# Varying a minibinder against an ABM domain-containing protein

The target is an ABM domain-containing protein: MTNYDESTPFLLIARVQVKPGKVDEYIALAKATDEAVKASEPGMLHHTFDQDPDDPLKFVWSEVYKDDQAFLTHVSNPPVQDYVAKHQPLADDFRLEVYGTVGSECRAMMENFPVKIFETKFGYTRV

The starting binder is: LEELIRTYEEIVRDLEEIVRVAEAAKAAAGLTDETEPDDSRWSRYMIRFYLTLIQILLRKAREQQ

Backbone model:
């Protein structure tokens, strides 16, 4: 693991519990945010909003960041900040899982939410 | 740059105080993360989130001096 650091890719899963009756509104908000991220964040290598097969109110954002800077860009990006503000009245829960090695600044940002960070032991990324 | 740094330092102090007061109020009410009203809990997350972001920006700005 000697070469994993803030310049290596990581995976982030954001788990969302949507309020009853708010799914269509949430999906519309999420779609607009996804389009803005696609247009403005070349460091976001994968960005999907996926529904739980067993619970129609549960969703995940599945995200691959090129490096730590890509994540810091993402959390500072105005359309992402707009999403966070508008998503709150539509959701009952929001929590993070991170799979990778991240630097201290990203860790500090992530730890402001319920988060679990799984440190990389070994692997590879073809990006 | 020095003027921006001083502004960020003032914002950080104000946000740190807001966080301290909110956490003290939560504790005084006997609330846990699970029993705290959703609006209050989310507001604390967002205040801490922006505090963390500004502290990162402040550190980077000081390194450029």
């Amino acid at each position: 693991m000697t070469n994993y650091d803030e310049s290596t890719p990581f995976l982030l899963i954001a788990r969302v519990q949507v309020k009853p009756g708010k799914v269509d509104e949430y999906i519309a908000l999420a779609k607009a945010t996804d389009e803005a991220v696609k247009a403005s964040e070349p460091g976001m290598l994968h960005h999907t909003f996926d529904q739980d097969p067993d619970d129609p109110l549960k969703f995940v954002w599945s995200e691959v960041y090129k490096d730590d800077q890509a994540f810091l860009t993402h959390v500072s990006n105005p359309p992402v900040q707009d999403y966070v503000a508008k998503h709150q009245p539509l959701a009952d829960d929001f929590r993070l899982e991170v799979y990778g090695t991240v630097g201290s600044e990203c860790r500090a940002m992530m730890e402001n939410f319920p988060v679990k960070i799984f440190e990389t032991k070994f692997g590879y990324t073809r990006v | 740059l020095e003027e921006l740094i001083r502004t960020y330092e003032e914002i950080v102090r104000d946000l740190e105080e807001i966080v301290r007061v909110a956490e003290a109020a939560k504790a005084a009410a006997g609330l846990t993360d699970e029993t705290e009203p959703d609006d209050s809990r989310w507001s604390r997350y967002m205040i801490r989130f922006y505090l963390t972001l500004i502290q990162i920006l402040l550190r980077k700005a000081r390194e450029q001096q």

All structures here are predicted, and every change in binding is computed from them rather than measured.

## Along the target's Glu105–Asn112 helix

Round 1 changes binder Arg48 to Val and Lys60 to Phe, and the pair is computed to be unfavorable. Arg48 only grazes target Asn112, whereas Lys60 forms a salt bridge with target Glu105. Losing that bridge is a plausible cost, but the variant has no reliable placement to inspect.

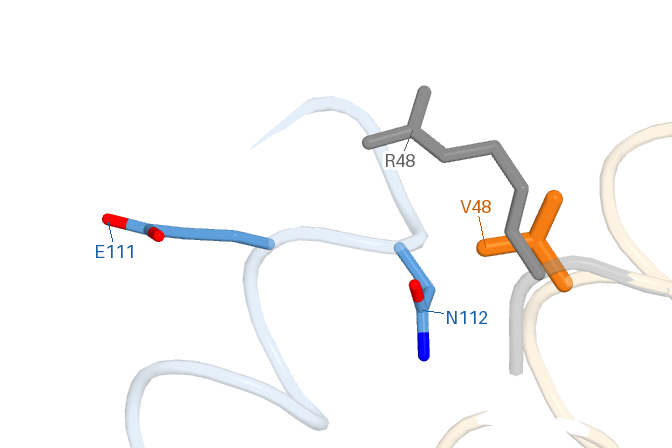
Arg48 to Val beside target Glu111 and Asn112, with the old side chain gray, the new one orange and target residues blue. Here and below, any dashes link polar atoms that lie close in one sampled model; the description keeps to bonds found in a majority of the models.

In round 2, Leu53 to Ile makes the design less likely to bind, by the model. Leu53 rests on target Met109, and with Ile the binding geometry becomes uncertain. Branching closer to the backbone may fit poorly here.

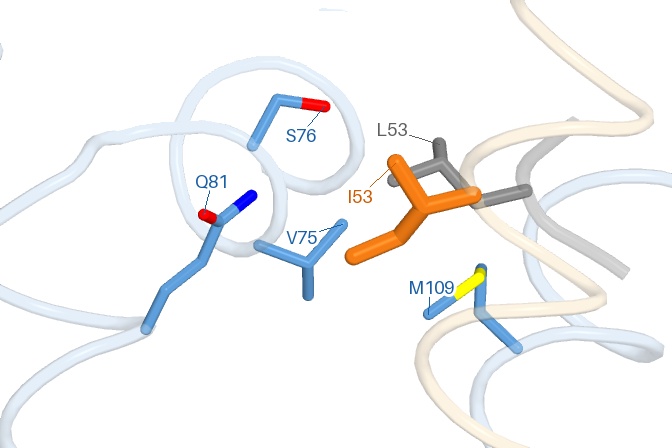
Leu53 to Ile, with target Val75, Ser76, Gln81 and Met109.

Round 3 combines Tyr50 to Val with Ile56 to Arg and is computed to be unfavorable. In the template, still the starting design, Tyr50 lies against target Gln81 and Ile56 against target Glu105 and Met109. Either substitution could spoil that packing, and no dependable complex emerges.

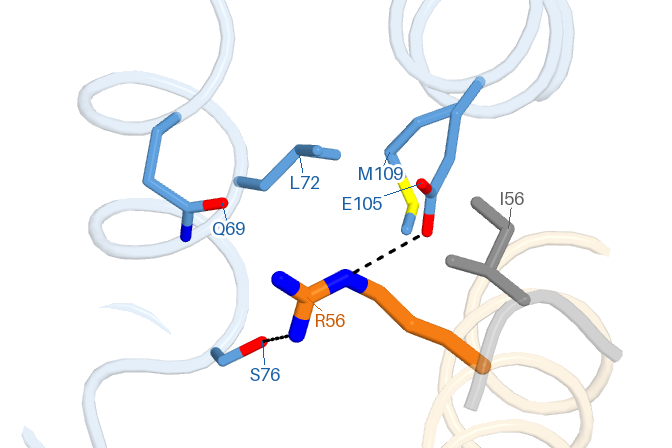
Ile56 to Arg, with target Leu72, Glu105 and Met109.

With Arg48 to Lys and Lys60 to Arg, the round 4 design is more likely to bind, by the model, and becomes the template. Position 48 still just brushes target Asn112. Arg60 keeps the bridge to target Glu105 and adds a hydrogen bond to target Gln69. Its broad guanidinium group can serve both partners, which may explain the gain, though neither substitution is tested alone.

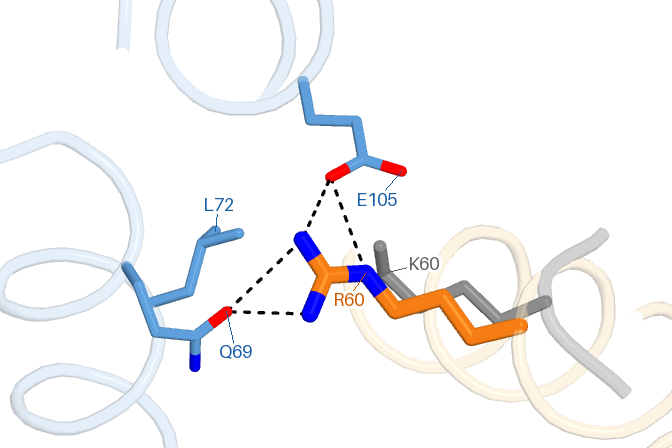
Lys60 to Arg, with target Gln69, Leu72 and Glu105.

## Around target Val84, Asp92 and Phe113

Round 5, Met46 to Trp with Phe49 to Asn, is computed to be unfavorable. Trp46 extends to target His87, Gln88 and Phe94, but binder Trp42 loses target Phe113. Asn49 hydrogen-bonds to the target's Met109 backbone while giving up the ring's packing against Val75, Met109 and Asn112. The tryptophans may compete for one surface, and a small amide probably covers a greasy patch poorly.

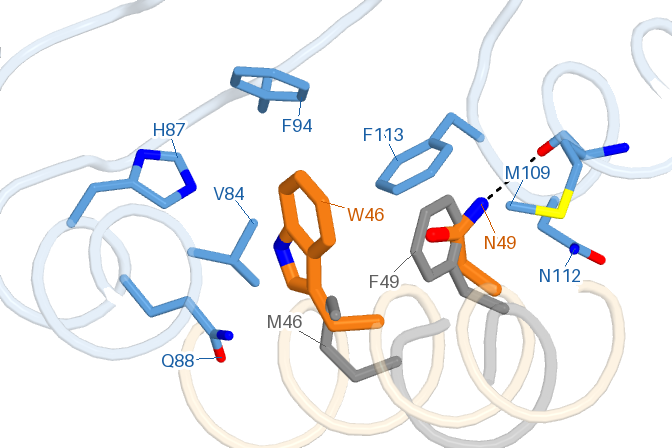
Met46 to Trp and Phe49 to Asn, with target Val84, His87, Phe94, Met109 and Phe113.

Asp38 to Pro, in round 6, is computed to be favorable and is carried forward. Asp38 sits close to the like charge of target Asp92, whereas Pro packs against that residue. Hydrogen bonds involving backbone atoms also appear, from binder Asp39, Arg41 and Trp42 to target Gln88, Asp92 and Val84, respectively. Removing the repulsion probably lets this end of the binder's second helix settle in, and proline is well tolerated at the start of a helix.

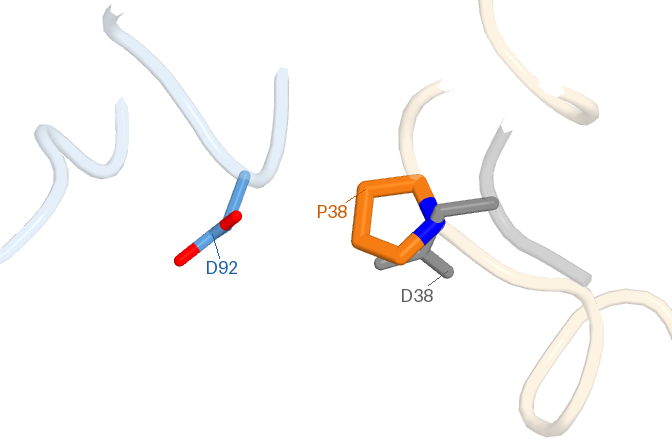
Asp38 to Pro beside target Asp92.

Round 7 changes Asp39 to Leu and Lys48 to Ser, leaving the design less likely to bind, by the model. Ser48 trades packing for a hydrogen bond with target Asn112, but Leu39 loses the bond to target Gln88 and finds no lasting partner. Binder Pro38 and Trp42 also let go of target Asp92 and Val84, suggesting that this end of the helix loosens.

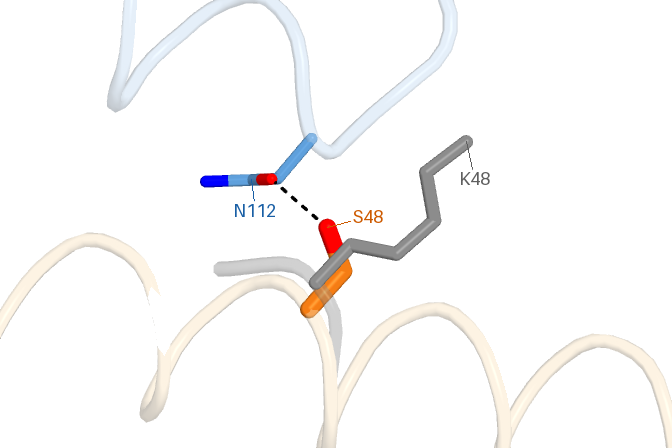
Lys48 to Ser beside target Asn112.

In round 8, Arg41 to Asn is computed to be strongly unfavorable. Arg41 hydrogen-bonds to the backbone of target Asp92, and the variant cannot be placed with confidence. Asn is probably too short for that bond, and it brings no positive charge to this acidic stretch.

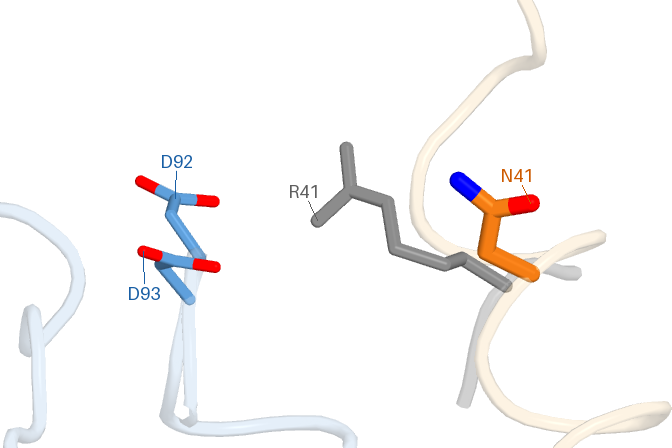
Arg41 to Asn, with target Asp92 and Asp93.

Round 9 pairs Asp39 to Asn with Leu53 to Ala, and the model rates the result less likely to bind. Asn39 hardly reaches target Gln88, binder Ser43 loses its hydrogen bond to that residue, and Pro38's packing and Trp42's backbone bond go too. Ala53 still touches target Met109, though it offers less nonpolar surface.

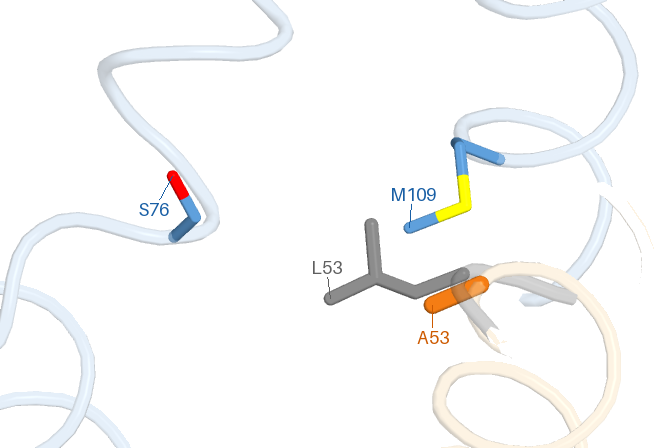
Leu53 to Ala, with target Ser76 and Met109.

Trp42 to Leu and Phe49 to Lys make the round 10 design far less likely to bind, by the model. Trp42 spans target Val84, His87, Gln88, Phe94 and Phe113, while Phe49 covers target Val75, Met109 and Phe113. Without the two rings, no convincing complex is predicted. Leu cannot match the indole's breadth or hydrogen bond, and Lys would put a charge on a nonpolar patch, so both may contribute.

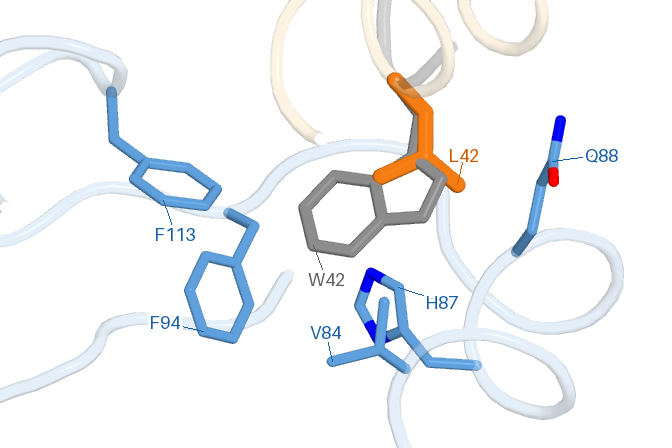
Trp42 to Leu, laid onto the template's pose, with target Val84, His87, Gln88, Phe94 and Phe113.

Round 11 takes Trp42 to Gln and Lys48 to Arg, which is computed to be unfavorable. Gln42 touches only target Gln88 and Asp93, while binder Met46 loses target Phe113 and Arg60 loses target Gln69. Arg48 gains a bond to the target's Glu111 backbone, and Asp39 a salt bridge to target Lys19, but these apparently cannot make up for the losses.

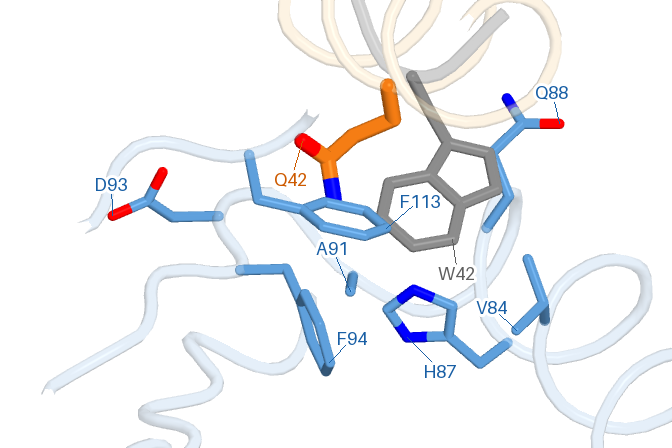
Trp42 to Gln, with target Val84, His87, Gln88, Asp93, Phe94 and Phe113.

In round 12, Tyr45 to Arg and Met46 to Val are together computed to be strongly favorable, and both enter the template. Arg45 lies on target Phe113 and Pro114 as Tyr did, while Val46 keeps target Val84 and releases Phe113. Binder Phe49 gains target Asn112 and Leu53 gains target Val75, although Asp39 loses its backbone hydrogen bond. A smaller residue at 46 may let the helix seat better, and Arg may suit the nearby acidic residues, but these modest contact changes do not explain so large a gain.

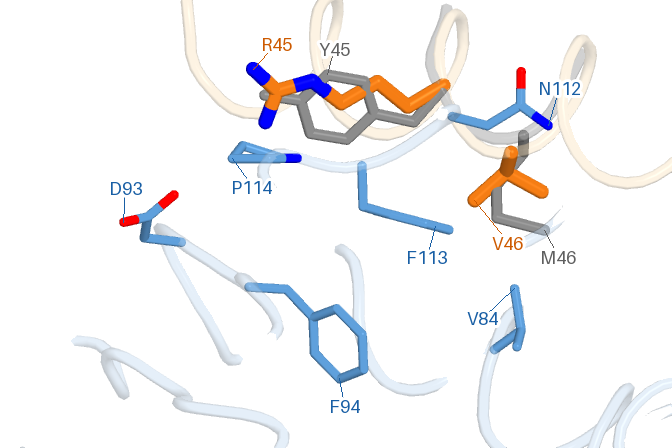
Tyr45 to Arg and Met46 to Val, with target Val84, Asp93, Phe113 and Pro114.

## The target's Val75–Met109 patch and acidic edge

Round 13 changes Pro38 to Ser and Phe49 to Trp, and by the model the design is far less likely to bind. Trp49 keeps the old contacts and adds target Gln81 and Val84, but binder Trp42 loses its hold on Val84. Ser38 leaves target Asp92, and Arg41 loses the salt bridge it makes in the template with target Asp93. The larger ring may displace Trp42, or the helix may shift without its proline.

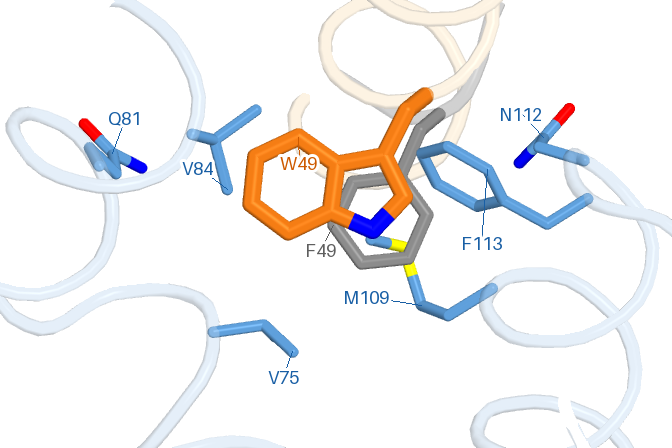
Phe49 to Trp, with target Val75, Gln81, Val84, Met109 and Phe113.

Asp39 to Thr, alone in round 14, is computed to be strongly unfavorable. Where Asp39 leans on target Gln88, Thr makes a backbone hydrogen bond, and binder Trp42 also bonds to Gln88. However, Pro38 leaves target Asp92, and Arg41 loses its links to both target Asp92 and Asp93. That grip on the acidic edge seems worth more than the new bonds.

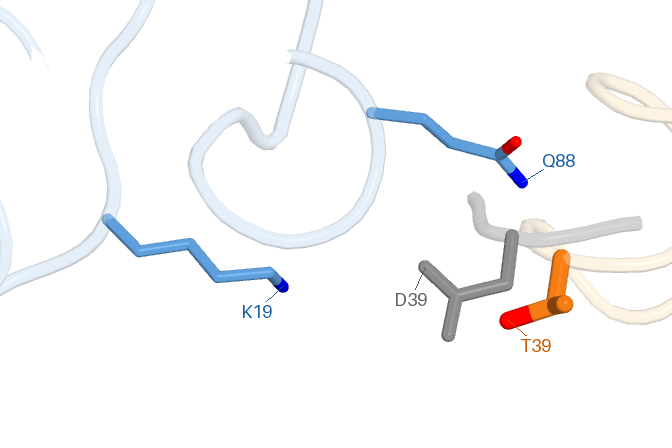
Asp39 to Thr, with target Lys19 and Gln88.

Round 15 combines Phe49 to Lys with Arg59 to Phe, and the model finds it far less likely to bind. The substitutions remove the ring from the nonpolar patch and Arg59's salt bridge with target Glu105, and the binder's placement becomes unreliable. Both designs with Lys49 fare badly, though each carries a second substitution.

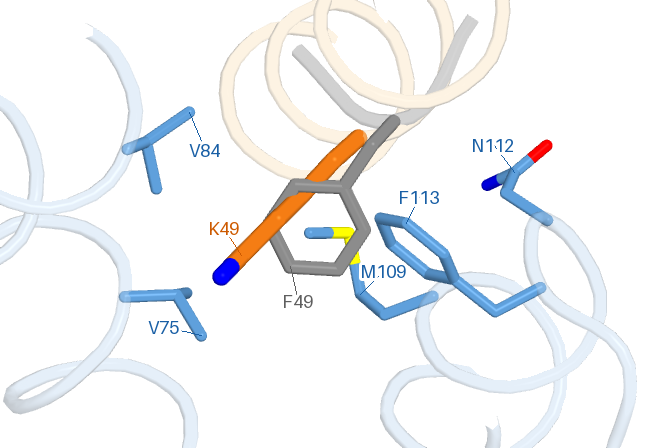
Phe49 to Lys, laid onto the template's pose, with target Val75, Met109 and Phe113.

Ser43 to Lys and Phe49 to Met, in round 16, are computed to be about neutral, so the template stands. Met49 touches the same target residues as Phe, suggesting that a sizeable nonpolar chain can stand in for the ring. Lys43 exchanges a hydrogen bond for packing against target Gln88, and binder Ile56 picks up target Leu72.

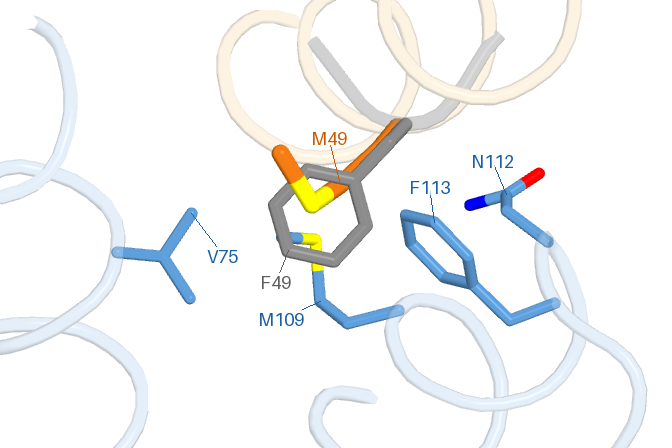
Phe49 to Met, with target Val75, Met109, Asn112 and Phe113.

In round 17, Leu53 to Tyr leaves the design about as likely to bind, by the model, and is not kept. Tyr retains target Val75 and Met109 and adds Ser76. The site seems to have room for a ring without rewarding it.

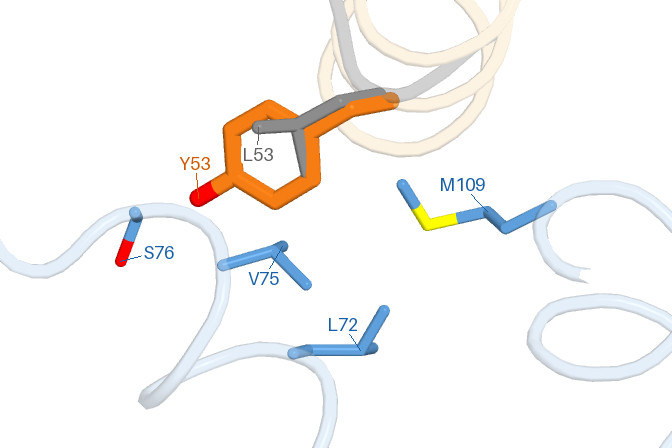
Leu53 to Tyr, with target Leu72, Val75, Ser76 and Met109.

Round 18, Arg41 to Gly with Phe49 to Leu, is computed to be strongly unfavorable. Gly41 gives up target Asp92 and Asp93, Leu49 no longer reaches target Val75, and binder Ser43 loses its bond to target Gln88. Round 8 suggests that losing Arg41 could account for much of this, though Leu49 may add to it.

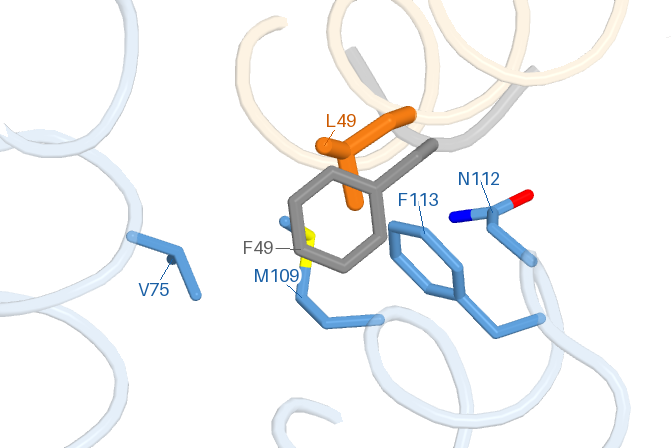
Phe49 to Leu, with target Val75, Met109, Asn112 and Phe113.

## The whole interface

The best design is that of round 12, which the model rates far more likely to bind than the start. It carries Asp38 to Pro, Tyr45 to Arg, Met46 to Val, Arg48 to Lys and Lys60 to Arg, and its interface is confidently predicted.

Its sequence is: LEELIRTYEEIVRDLEEIVRVAEAAKAAAGLTDETEPPDSRWSRRVIKFYLTLIQILLRRAREQQ

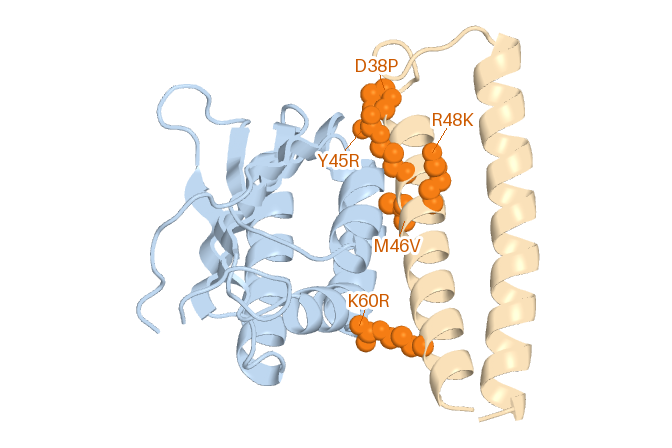
The final complex, with the target pale blue, the binder pale orange and side chains that differ from the start as orange spheres.

The predictions favor a binding helix with a nonpolar middle and positive charge at both ends. In the middle, they favor Trp42 across target Val84, His87, Gln88, Phe94 and Phe113, and Phe or perhaps Met at 49 over target Val75, Met109 and Phe113. Leu or Tyr at 53, along with Ile56, continues that packing, and Arg45 and a compact Val46 are favored as a pair. At one end, Arg41 holds target Asp92 and Asp93, apparently helped by Pro38 and Asp39. At the other, Arg59 and Arg60 meet target Glu105.

The predictions disfavor Asp at binder position 38, Thr at 39, a short neutral residue at 41 and Ile at 53. From paired substitutions only, they also argue against shrinking Trp42 or putting a polar, charged or oversized residue at 49. Extra contacts are not expected to help when they cost Arg41 or Trp42 its hold.